Biochemist: What are we starting from, and how does it sit?

The target, a DUF596 domain-containing protein from Enterobacterales: MKPIIPDSLYEERAYTLEGMAIDALWGVSCPDEDIWNDAFPFEEKKEYFFAFLQRLLQDGKIKLASRGKFLEGSVDEQIALYREKFPKNQEEMDADAFDGFWFLTEECPGGIVWIHDSGYEDWT

The starting nanobody: QLQLVESGGGLVQAGGSLRLSCTASGSTTFMGWFRQGPGKEREFVAVISSSFGRTYYVDSVKGRFTISRDNAKNTLYLQMNSLKSEDTAVYYCAATGKGEPSLLYWGKGTRVTVSS

Computed backbone of the complex, before any changes:
């Protein structure tokens, strides 16, 4: 089931995450009371992550990039690629206790570039 | 190309301490420590997250190792206390360069040998 992110939570997260790498988005892809909750289910966290990622892309707050170049395609095409490559479970996501190691591997399609109101591109 | 140079490895008796350093040639976003023991695969040791300053440690080193970072010097540290023989490994610094997301660079490693 696709999570519904309240506008206020979205705006707060977009503000606090600005300038940070994509593993930060994964770390807070849950309701506020579940941040740092090891028991929060992987599949729910994944759907929260993609809902947030999609909205950030649609609103133009970020772009995805790899090897110095923005990813091609529409937002929907980029999300589909990301979903295709995404870990199937928490074990594939992690390097032992390091939640989010996958984002540093070559399987990850790209990381975040923050697009500031001025047009400044903040590459992470 | 981001370059990473580790230092601080050496021979130390069990129960002793070492401090590892890793200096990056430029600005980094992610930095962390991995290690490879004899006949083993490279394993995660500690990382300082690019966000919120959150740290992660493999369970076997919790309470004994402390990771820290000096952004002004582009330097990552690992303070290793209460060392055990099972900590014997080559310790590698890993980092991403600012502007190159999802491209992980590795140092050459620094050897730590813990004797009984």

Structural biologist: Numbering runs sequentially along each chain, without an antibody scheme. Binder F30, F34, F44, V47, Y56 and L104 cover a hydrophobic patch around target F98, F101 and L104. Binder F52 lies among target L17, M20, V28 and W36, while binder K98 pairs with target D122. All structures are predicted, and each edit's effect is inferred from a model's assessment of the interface, so nothing here is measured.

Biochemist: What happens with F30L and F52M? F30 touches target F98 and L104, and F52 sits in that nonpolar cluster.

Structural biologist: Predicted binding is much weaker, and the model cannot place the binder reliably. Losing two rings may leave both surfaces poorly filled, though neither edit is isolated.

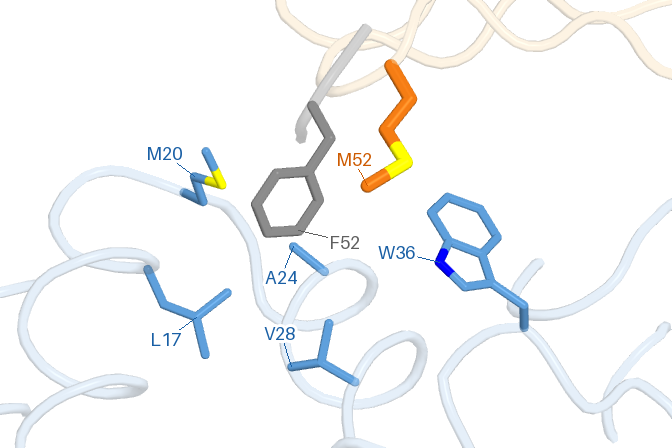
F52M beside target L17, M20 and W36, with the old side chain gray, the new one orange and target residues blue. Dashes in these pictures mark polar contacts in a single prediction; the description keeps to bonds found in a majority of the models.

Biochemist: And F30W and F52W at those same sites, with S102A? S102 hydrogen-bonds to the backbone of target F103.

Structural biologist: Predicted binding is improved, making this the current lead. W30 keeps its packing and adds a hydrogen bond to target D23, W52 trades target W36 for A24, and A102 makes only glancing contact. The larger rings may fill their sites better.

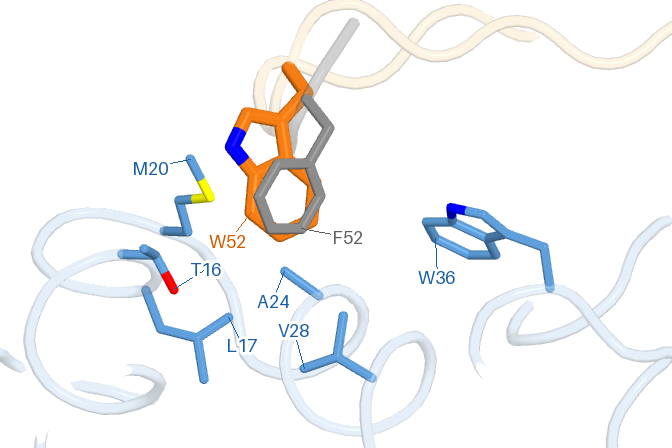
F52W among target L17, M20, A24 and V28.

Biochemist: What about G99P? That glycine bonds backbone to backbone with target T124.

Structural biologist: It is predicted to be strongly deleterious, with no dependable binding pose. Proline lacks an amide hydrogen and restricts the backbone, and this spot probably needs glycine's small size or flexibility.

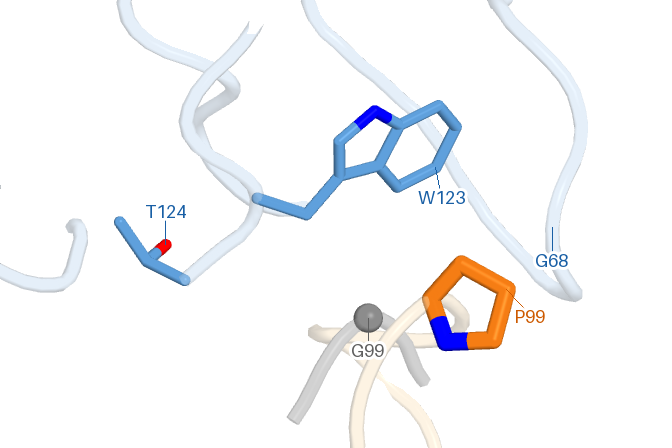
G99P near target G68, W123 and T124.

Biochemist: Binder L104 rests against target F101. What does L104R do?

Structural biologist: It is computed to be favorable and is carried forward. R104 forms a salt bridge with target E106 and lies against target R67 despite their like charges. Binder G99 gains backbone bonds to target R67 and G68, while binder K98 loses its salt bridge. The new ion pair plausibly reseats the loop.

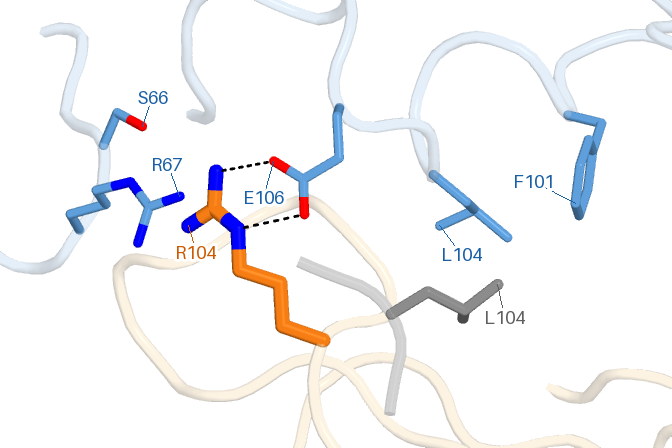
L104R with target R67, F101 and E106.

Biochemist: How about W30N with G97A? W30 bonds to target D23 and covers target F98 and L104; G97 only grazes target T124.

Structural biologist: Predicted binding is stronger, so both edits stay. N30 and A97 scarcely reach the target, but binder S49 gains a hydrogen bond to target D23. With several contacts lost, the interface offers no clear explanation.

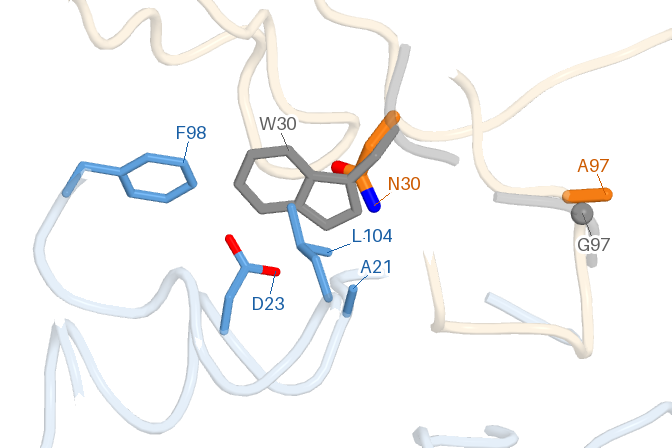
W30N and G97A, with target D23, F98 and L104.

Biochemist: Suppose we combine W52F, A97G and R104E. W52 now touches target T16, L17, M20, A24 and W36, A97 brushes target T124, and R104 pairs with target E106.

Structural biologist: Predicted binding is greatly reduced. F52 still occupies the cluster, G97 remains marginal, and E104 pairs with target R67 instead. Binder K98, G99 and P101 each lose a contact, suggesting a less well seated loop.

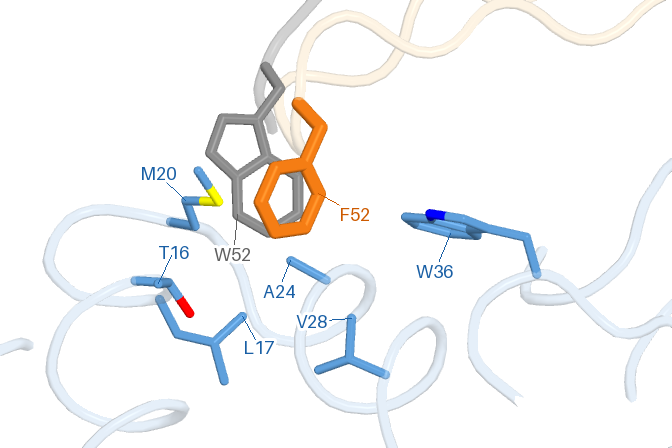
W52F among target L17, M20, A24 and W36.

Biochemist: What of V47W, S51I and L103V? V47 touches target F98, S51 hydrogen-bonds to target A21 and D23, and L103 lies against target F101 and L104.

Structural biologist: The set is computed to be unfavorable. W47 adds contact with target L104, while V103 stops packing there but keeps its backbone bond. I51 swaps two hydrogen bonds for nonpolar contact, probably a poor exchange beside an aspartate.

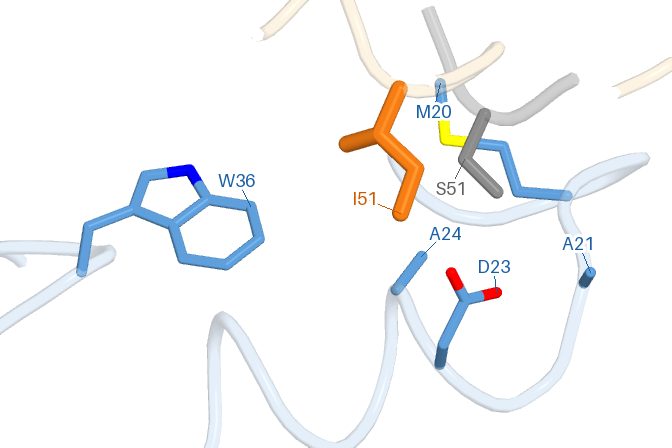
S51I beside target A21, D23 and A24.

Biochemist: And A102Q with R104L? Both old residues contact target E106, the arginine through its salt bridge.

Structural biologist: This design has far weaker predicted binding. Q102 touches target G110, binder L104 returns to target F101, and binder G99 loses its bonds to target R67 and G68. That mirrors the earlier gain, supporting the idea that arginine positions the loop.

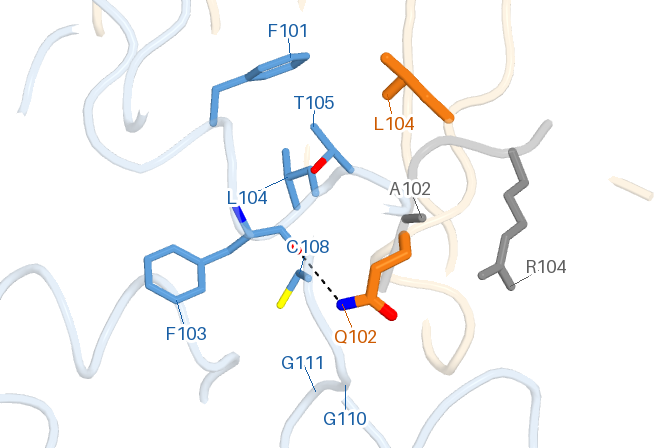
A102Q and R104L, with target F101, L104 and G110.

Biochemist: E100 only skims target R67 and G68, and A102 rests on target E106. What do E100D and A102T give?

Structural biologist: They are predicted to be beneficial, and this becomes the current lead. D100 hydrogen-bonds to the backbone of target R67, and T102 to that of target T105. Short polar side chains seem well placed to reach the target's main chain here.

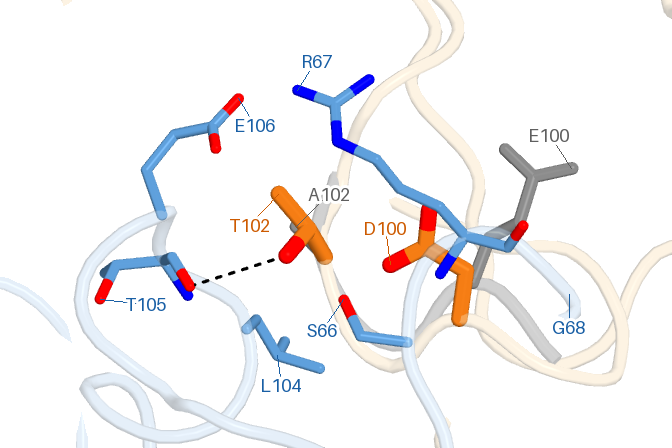
E100D and A102T, with target R67, T105 and E106.

Biochemist: What about G99L with R104L? G99 makes backbone bonds to target R67, G68 and T124, and R104 still pairs with target E106.

Structural biologist: Together they are computed to be highly unfavorable, and no convincing complex emerges. Leucine may crowd the glycine's site, although removing the arginine could also account for the result.

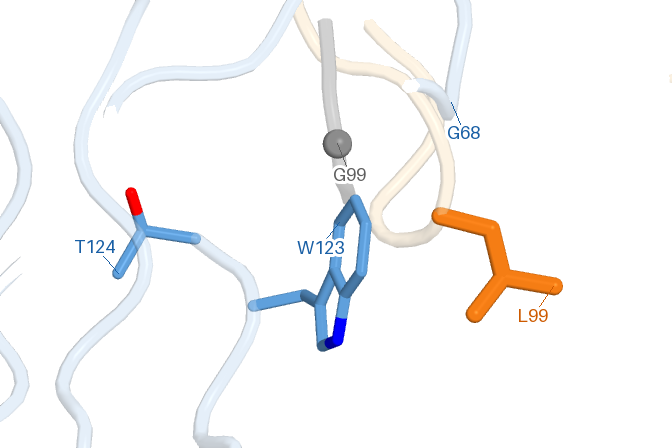
G99L, laid onto the earlier design's pose, near target G68, W123 and T124.

Biochemist: And W52G with Y56L? W52 contacts target M20, A24 and W36, and Y56 leans on target F98.

Structural biologist: Predicted binding is sharply reduced, leaving the binder's placement uncertain. Stripping a ring from each hydrophobic patch probably sacrifices too much buried surface.

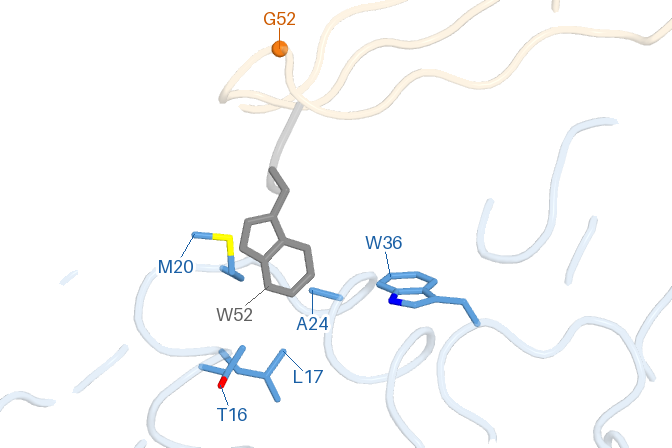
W52G, overlaid on the earlier pose, with target M20, A24 and W36.

Biochemist: How do S51T and P101Y fare? S51 bonds to target A21 and D23, and P101 nestles against target C108, G110 and G111.

Structural biologist: The pair is predicted to be very deleterious. T51 keeps only the bond to target D23. Y101 reaches target A65, I112 and T124, but binder D100 and T102 each lose an interaction, so the bulky ring may displace its neighbors.

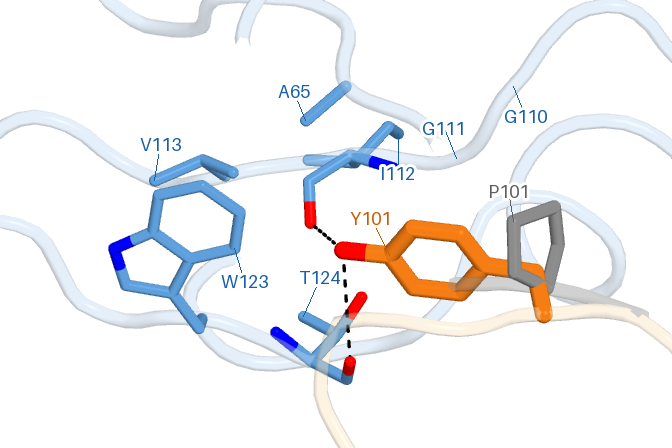
P101Y among target A65, G111, I112 and T124.

Biochemist: R54 lies on target W36, and L103 on target F101 and L104. What follows from R54L and L103Y?

Structural biologist: Much weaker predicted binding. Y103 preserves the leucine's contacts, but L54 finds no lasting partner. Binder W52 also loses target W36, and binder S51 its bond to target A21, so R54 may help hold that loop in place.

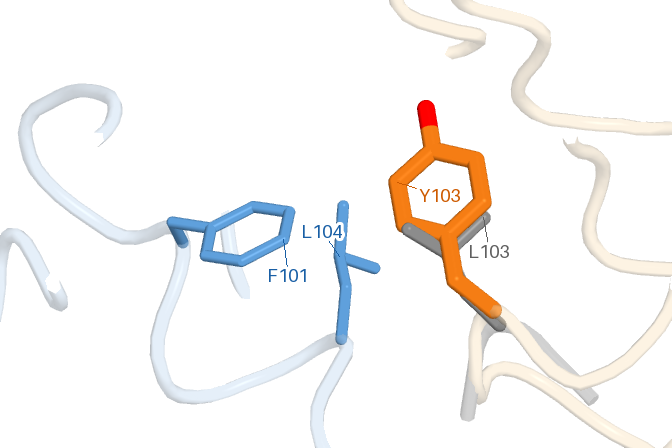
L103Y beside target F101 and L104.

Biochemist: Consider S51T, Y56N and R104V. S51 bonds to target A21 and D23, Y56 covers target F98, and R104 pairs with target E106.

Structural biologist: This is computed to be strongly unfavorable, and the model settles on no trustworthy arrangement. Three separate contact regions change at once, so the cost cannot be assigned to one.

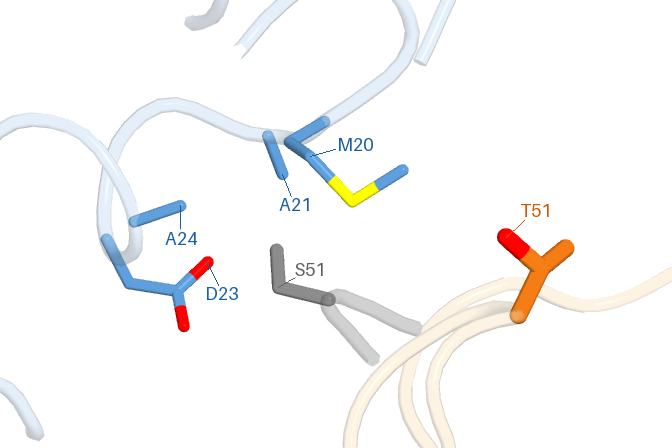
S51T, superposed on the earlier pose, near target M20, A21 and D23.

Biochemist: And T102Y with L103W? T102 bonds to the backbone of target T105, while L103 touches target F101 and L104.

Structural biologist: Predicted binding is reduced. Y102 bonds instead to target S66 and C108, and W103 retains the old contacts. However, binder P101 loses target C108 and G110, suggesting that the added bulk shifts the loop.

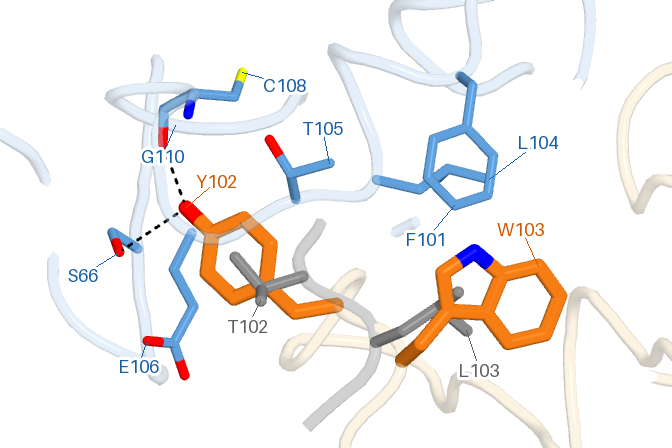
T102Y and L103W, with target S66, F101, T105 and C108.

Biochemist: What about N30F and T96S? Both old residues hardly reach target L104.

Structural biologist: Predicted binding is improved, and this is now the current lead. F30 sits against target A21, D23 and L104, while S96 has no persistent contact. Binder Y56 gains a bond to target D23, and binder V47 reaches target L104. The ring plausibly fills a gap, though S96 may contribute indirectly.

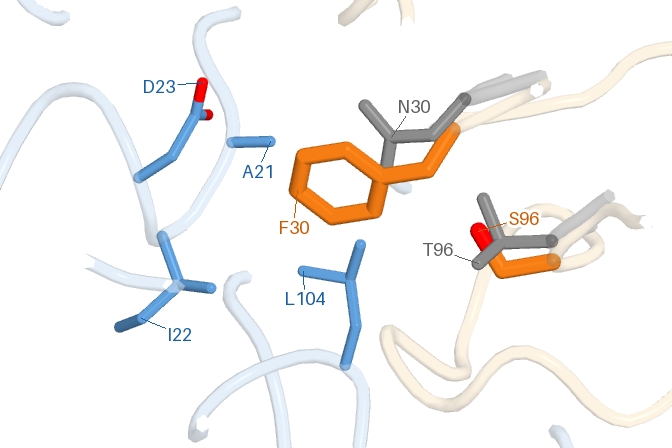
N30F and T96S, with target A21, D23 and L104.

Biochemist: How about T29I, S49Q and S51D? T29 bonds to the backbone of target T124, and both serines bond to target D23.

Structural biologist: The combination is predicted to be deleterious. I29 keeps its packing without the hydrogen bond, and Q49 and D51 disengage, although binder R54 gains a salt bridge to target D23. Lost hydroxyls and repulsion between the aspartates are likely costs.

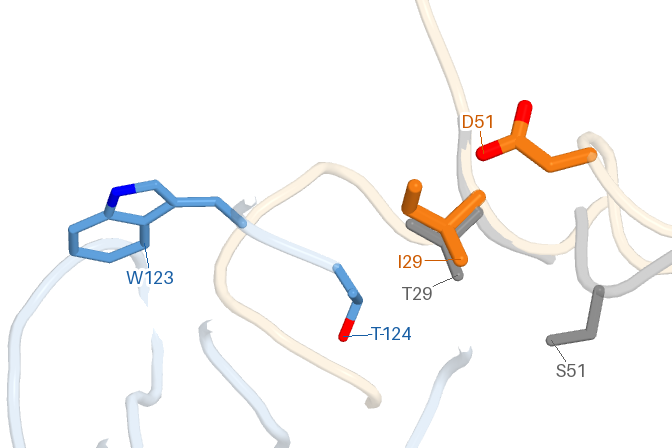
S51D and T29I, with the old binder laid onto the new pose and target W123 and T124 shown.

Biochemist: And T102A alone? T102 touches target L104, T105 and E106, bonding to the backbone of T105.

Structural biologist: Predicted binding is essentially unchanged, so the current lead keeps threonine. A102 makes only faint contact, implying that the hydrogen bond adds little. E100D may therefore have supplied the earlier joint gain, though the background has since changed.

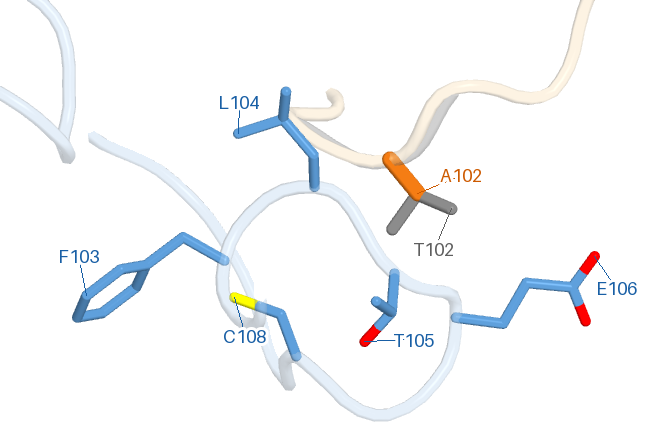
T102A beside target L104, T105 and E106.

Biochemist: Which design comes out best overall?

Structural biologist: The one carrying F52W, T96S, G97A, E100D, S102T and L104R, with position 30 back at phenylalanine. Its predicted binding is far stronger than the starting design's, and its interface is modelled with confidence.

Its sequence: QLQLVESGGGLVQAGGSLRLSCTASGSTTFMGWFRQGPGKEREFVAVISSSWGRTYYVDSVKGRFTISRDNAKNTLYLQMNSLKSEDTAVYYCAASAKGDPTLRYWGKGTRVTVSS

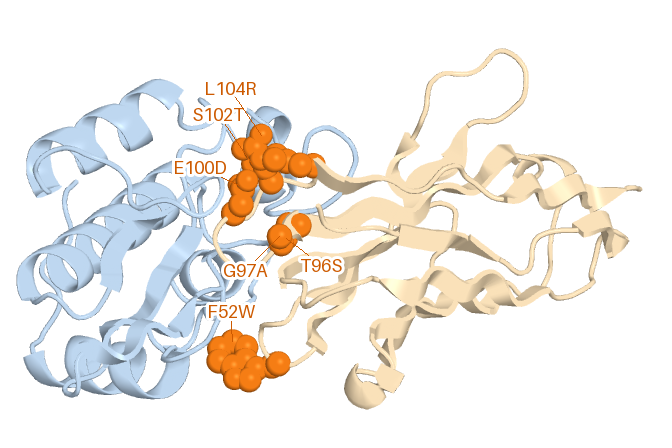
The whole final complex, with the target pale blue, the binder pale orange and side chains that differ from the start as orange spheres.

Biochemist: So what does this target want from a binder?

Structural biologist: The predictions favor a large aromatic at binder position 52 against target M20, A24 and W36, with binder R54 alongside. They also favor hydrophobic cover for target F98, F101 and L104, supplied by binder F30, F34, F44, V47 and Y56, although position 30 accepts tryptophan and asparagine too. Around target D23, they favor hydroxyl groups from binder S49, S51 and Y56.

In the binder's third loop, they favor glycine at 99, aspartate at 100, proline at 101 and leucine at 103, in a stretch held largely by bonds to the target's backbone. Threonine or alanine serves at 102. Arginine at 104, facing target E106, is the only gain traced to a single edit.

The clearest thing to avoid is proline at binder position 99. Designs that remove the ring at 52, replace S51 or R104, or put bulky side chains at 99 or 101 to 103 also have weaker predicted binding, but those edits all come in combinations, so their individual costs remain uncertain.